Interviewer: The target is an ASCH domain-containing protein from Herbaspirillum: MSILVLNLKRIYFDSIRIGTKGEEYRLCTPYWQKRLAGRDYDAIEIRLGYPANHELEKIMLFAWHGYRRTKLTHPHFGPEEVEVYAIDLSERLS

The starting minibinder is: MSEIRRRAYRAAKRLIRAVERIEDSGPRLLEDPEVREVMEIMEDLANEKGSFEIPLREINDLKYDMLDILSKGEGASRKLEKLRRDMFPELQ

Here is the predicted structure of the unmutated complex.
Amino acid sequence: MSILVLNLKRIYFDSIRIGTKGEEYRLCTPYWQKRLAGRDYDAIEIRLGYPANHELEKIMLFAWHGYRRTKLTHPHFGPEEVEVYAIDLSERLS
Amino acid sequence: MSEIRRRAYRAAKRLIRAVERIEDSGPRLLEDPEVREVMEIMEDLANEKGSFEIPLREINDLKYDMLDILSKGEGASRKLEKLRRDMFPELQ
């Protein structure tokens, strides 16, 4: 079983929990390329910080449906678009 | 490249040096004062104003990967070096 683990701050964790957006963005870097490209995970585990295993309320499980590449602009990066991976979080399992 | 990203790179290099000095001395890397200081720097960087931004999410990811490597202890300096290269390919 292979699981993609993402440790998030409360703000991001909470917005995923309430379901207002179905994607998680990361920059297209070699780090993320190695973790995403060609990988066929069984699930995605979203964690609030670094919880203990018994803190189940701080852990969400999502089905792995892959990712897409897209471009966005952000003031921090200047006026130019940057490429991001958009990880699909549309189907929560638990 | 952002200033926060450059600061994280320098912190990663400092962490690697600290771990290389001590990793053969015992299993408690997270108790070393220099390691703890670097991890506090990483916490500060991950909580920098504007923490909703994608670059700060990347720093947060790095911080947690560092914590995982340090807590397991085995091969820590080698794993941290690989993490640094993967996260900062433009910097050597």

Designer: Everything said here about structure and binding is computed, not measured.

Interviewer: Is Y64->D/S71->P/K82->Y likely to make the binder stickier?

Designer: No, likely less sticky, so the parent sequence stays. Neither version docks reliably, so contacts can't explain it, though proline may disturb helix 3.

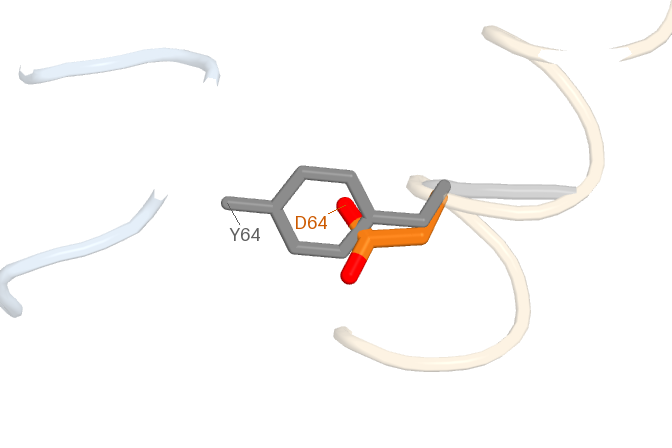
Y64->D, with the old binder laid onto the new pose; close-ups show old side chains gray, new ones orange and any target residues blue. These views use one predicted model apiece and draw its polar contacts as dashes; the text follows the consensus of the predictions, so the two can differ.

Interviewer: F52->Y in a loop, with E58->K/D68->L in helix 3: keep or toss?

Designer: Toss; predicted binding worsens. Helix 3 gives up acidic side chains, but with the docking uncertain, the cause is unknown.

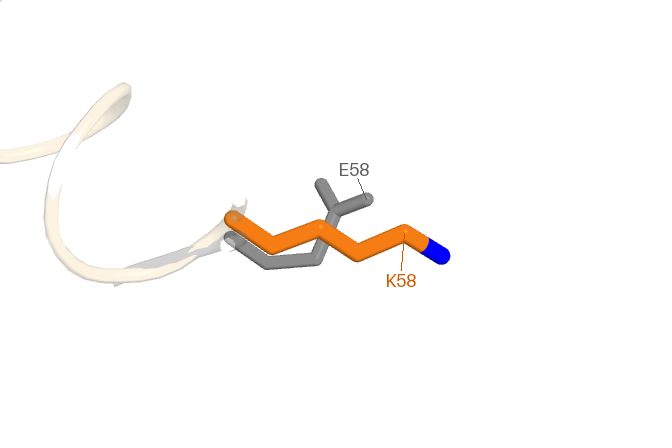
E58->K, with the old binder laid onto the new pose.

Interviewer: What would you expect from A46->S/E58->R/D65->K, in helices 2 and 3?

Designer: Expect weaker binding, likely. Swapping acids for bases may be unfavorable, but there is no trustworthy pose to check.

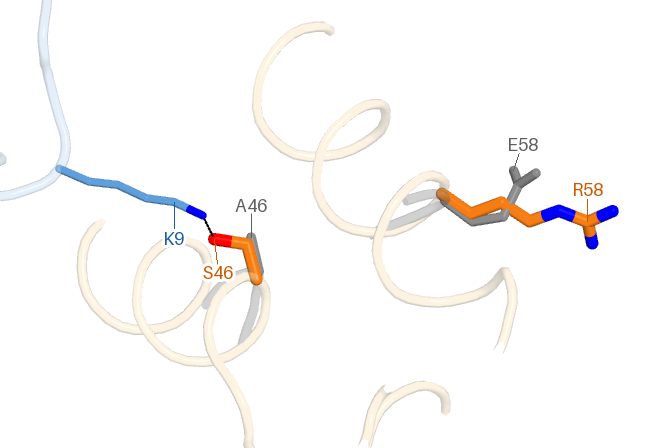
A46->S/E58->R near target K9, with the old binder laid onto the new pose.

Interviewer: Quick sanity check on E58->I/D61->E, both in helix 3: gain, loss, or wash?

Designer: A predicted loss. One acid turns hydrophobic and another lengthens, and the binder's placement remains unresolved.

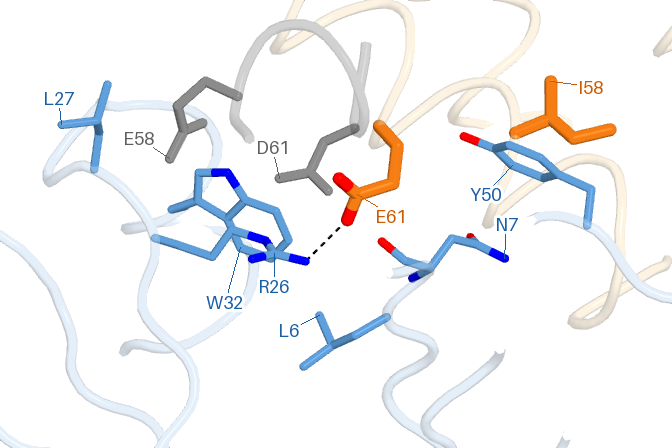
E58->I/D61->E with target N7, R26, L27 and W32.

Interviewer: Is the interaction likely to be reinforced by E53->T/D65->Y/D86->Y, in helices 3 and 4?

Designer: No, likely undermined, again without dependable contacts to say why. The starting design is still the parent sequence.

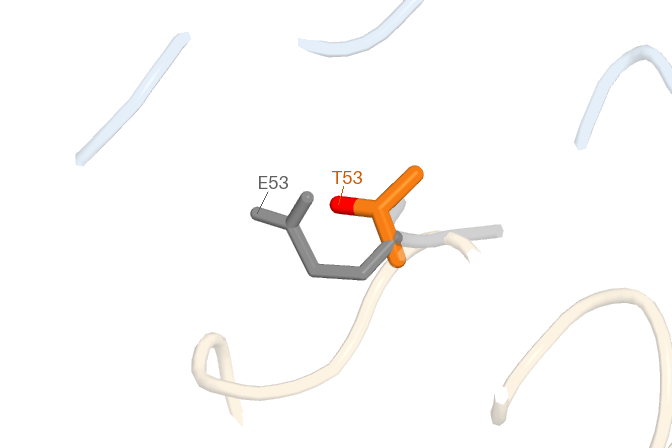
E53->T, with the old binder laid onto the new pose.

Interviewer: Is the R84->A variant, changed in helix 4, predicted to be the better binder?

Designer: Yes, predicted better, and it becomes the parent sequence. The binder now docks credibly, although A84 makes no lasting contact with the target. Removing a long, positive side chain presumably helps indirectly, perhaps through how helix 4 settles.

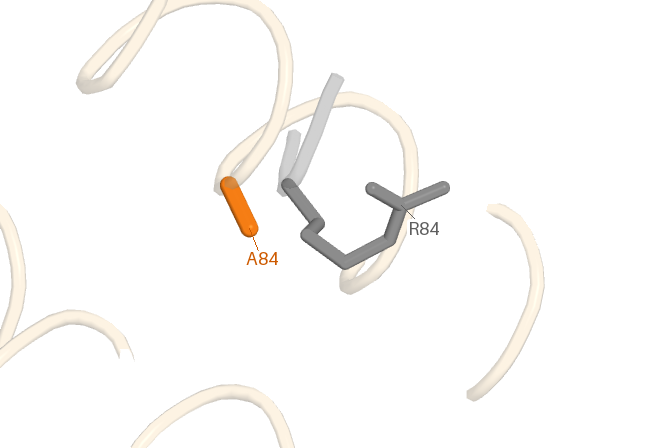
R84->A, with no target residue near enough to draw.

Interviewer: Is R57->K/D68->E/K82->E likely to make it stickier?

Designer: In helix 3, binder R57 rests against target Y12, E24 and R26, forming a salt bridge with E24 but lying near the positive K21 and R26. Binder D68 grazes target Y50, and K82, in helix 4, faces a like charge in target K34.

Yes, likely stickier, and all three changes carry forward. K57 keeps the salt bridge and, in this model, clears target K21. The longer E68 hydrogen-bonds to target Y50, and E82 forms a salt bridge with target K34. Better reach and charge matching probably help, though no single change can take the credit.

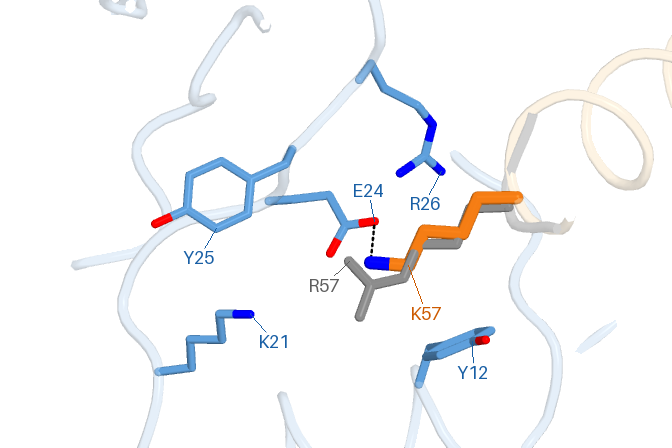
R57->K with target Y12, K21, E24 and R26.

Interviewer: Binder K63, in helix 3, has no stable target partner. K63->Y: keep or toss?

Designer: Either; predicted binding is about the same, so K63 stays. The tyrosine finds no partner either, which probably explains the indifference.

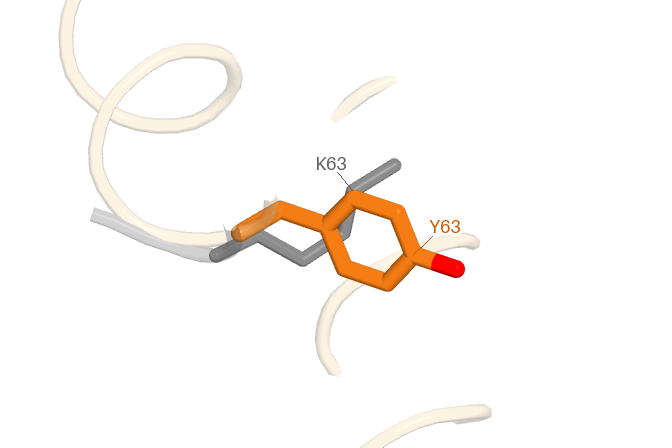
K63->Y, with no target residue near enough to draw.

Interviewer: M87, in binder helix 4, leans on target Y31. What would you expect from M87->E?

Designer: Expect much weaker binding. The variant no longer docks convincingly. Flexible, nonpolar methionine suits an aromatic ring, whereas glutamate would probably pay heavily for shedding water there.

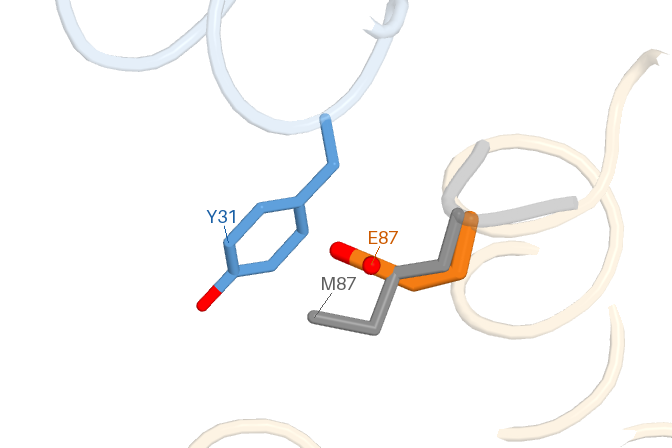
M87->E beside target Y31, with the variant laid onto the earlier pose.

Interviewer: R85, in the same helix, has no consistent hold on the target. R85->Y: gain, loss, or wash?

Designer: A large predicted loss, and the pose becomes uncertain. Target contacts don't explain it; the arginine may support the binder's own fold.

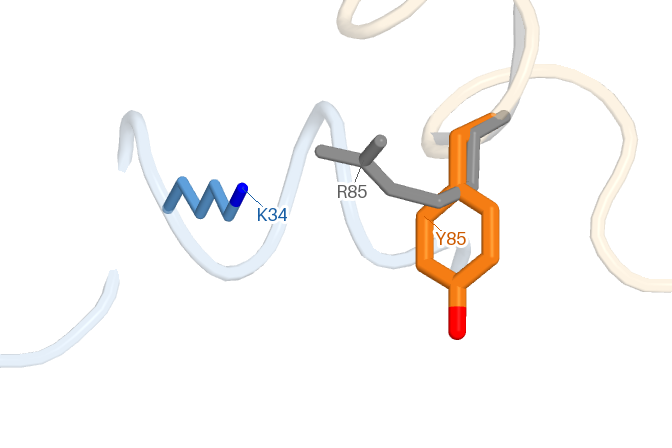
R85->Y near target K34, with the variant laid onto the earlier pose.

Interviewer: Binder E53, in helix 3, lies against target Y12. Is the interaction likely to be reinforced by E53->S?

Designer: No, likely undermined. Serine touches target H76 instead, and is probably too short to replace the packing against Y12.

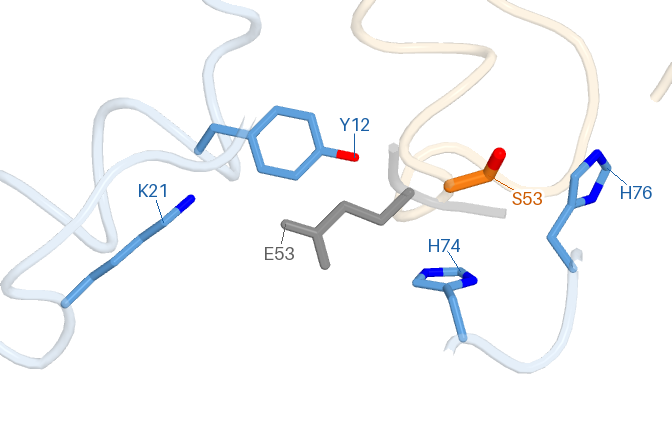
E53->S with target Y12, K21, H74 and H76.

Interviewer: Is E58->Y/E68->D predicted to be the better binder?

Designer: Binder E58 packs against target L27 and hydrogen-bonds to its backbone and to target W32, while E68 bonds to target Y50. No, the variant is predicted far worse, with no reliable placement. Tyrosine may crowd the site and aspartate may fall short of Y50, but I can't separate the two. The parent sequence keeps both glutamates.

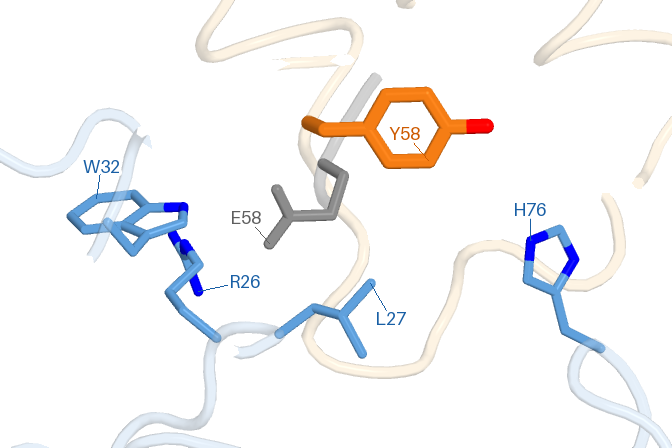
E58->Y with target R26, L27, W32 and H76.

Interviewer: Neither S51, in the binder's loop, nor P55, in helix 3, steadily engages the target. Is S51->V/P55->Y likely to make it stickier?

Designer: Yes, likely far stickier, and this becomes the parent sequence. Y55 packs against target L27, and V51 brushes target F77. Binder I54 also gains packing against target R26 and V84, although E58 loses its bond to the L27 backbone. Added nonpolar contact probably helps, and removing proline may let the helix seat differently, but the credit belongs to the pair.

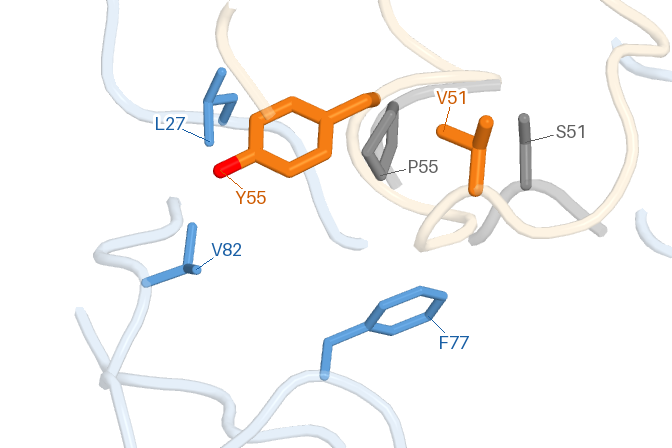
S51->V/P55->Y with target L27, F77 and V82.

Interviewer: Binder R5, in helix 1, just grazes target L27, where Y55 rests. R5->W/Y55->F: keep or toss?

Designer: Toss; modelled binding worsens. F55 still packs against L27, while W5 has no persistent target contact. The cost could come from the missing hydroxyl, the bulky tryptophan or the lost arginine.

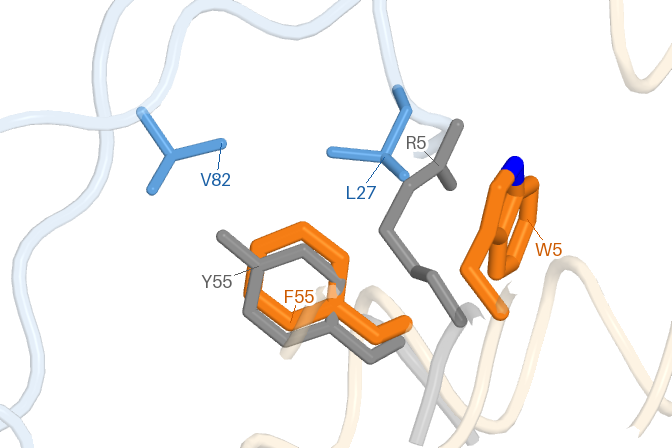
R5->W/Y55->F with target L27 and V82.

Interviewer: What would you expect from F52->G/K57->Q?

Designer: The binder's loop residue F52 nestles against target H74, F77 and V82, while K57 lies along target Y12 and R26 and pairs with E24. Expect weaker binding, likely. G52 only skims target H74, H76 and F77. Q57 still touches target R26 and hydrogen-bonds to the backbone of target N7, but the salt bridge is gone. That new bond probably can't repay the combined loss of ring and charge.

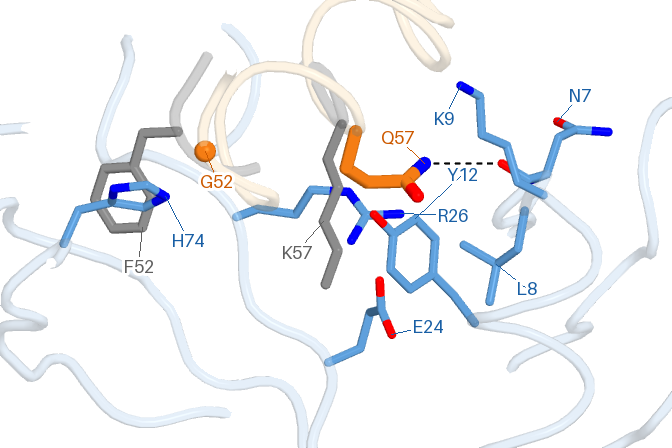
F52->G/K57->Q with target N7, Y12, E24, R26 and H74.

Interviewer: G50, in the same loop, lightly touches target F77. G50->L: gain, loss, or wash?

Designer: A predicted wash, so G50 stays. Leucine also only brushes F77, so its bulk apparently adds little packing.

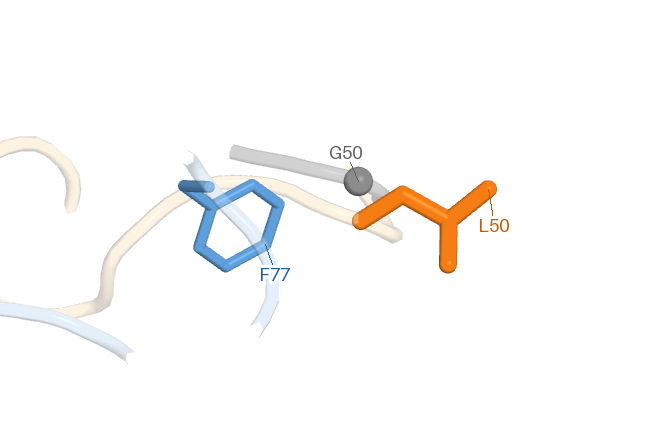
G50->L beside target F77.

Interviewer: Is the interaction likely to be reinforced by V51->I/Y55->Q/Y64->W?

Designer: Binder V51 grazes target F77, Y55 rests on target L27, and Y64, in helix 3, lies against target N7, G49 and Y50. No, likely undermined. I51 loses its light contact, Q55 meets F77 instead of L27, and W64 keeps the same partners. Taking the ring off L27 is a plausible cause, though the other changes may contribute.

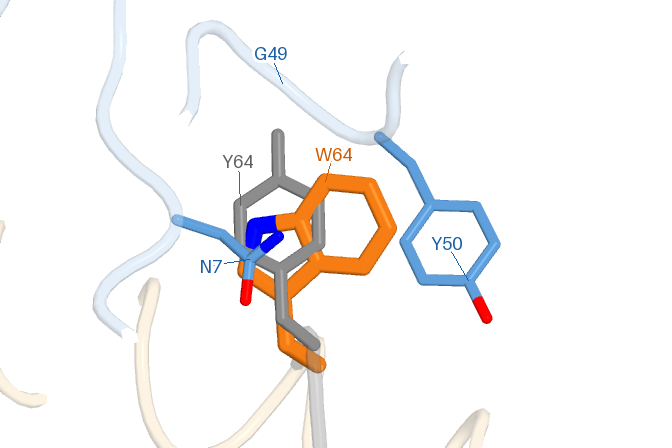
Y64->W with target N7, G49 and Y50.

Interviewer: Which design comes out best overall?

Designer: The one carrying S51->V/P55->Y/R57->K/D68->E/K82->E/R84->A, predicted to bind far better than the start: MSEIRRRAYRAAKRLIRAVERIEDSGPRLLEDPEVREVMEIMEDLANEKGVFEIYLKEINDLKYDMLEILSKGEGASRKLEELARDMFPELQ

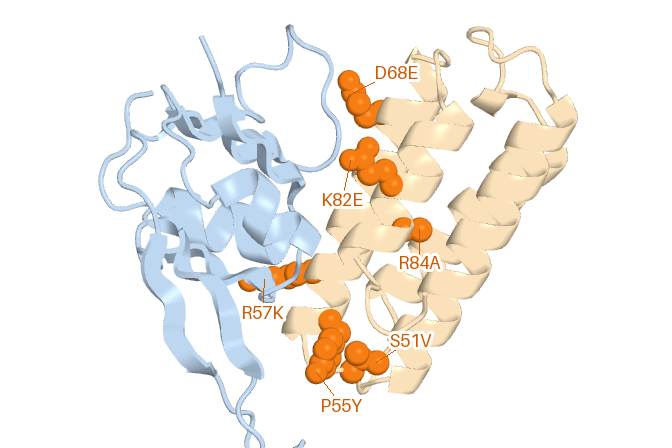
The final complex, with the target pale blue, the binder pale orange and side chains that differ from the start as orange spheres.

Interviewer: What does this target want from a binder?

Designer: The predictions favor an interface carried by helix 3, the loop before it and helix 4. They favor aromatic or nonpolar side chains for packing: binder F52 against target H74, F77 and V82, binder I54 and Y55 on target L27, binder Y64 by target Y50, and binder L83 and M87 on target Y31.

Around these, they favor matched charges, with binder K57 facing target E24, binder D61 facing target R26, and binder E82 and D86 facing target K34. Glutamates at binder positions 53 and 68 have the reach to hydrogen-bond to target Y12 and Y50, respectively.

They argue against putting an acid at binder position 87, shortening E53 to serine or swapping R85 for tyrosine. Every variant replacing binder F52, Y55 or E58 is also predicted worse, though always alongside other changes. Extra bulk that finds no new packing, as at positions 50 and 63, brings no expected gain.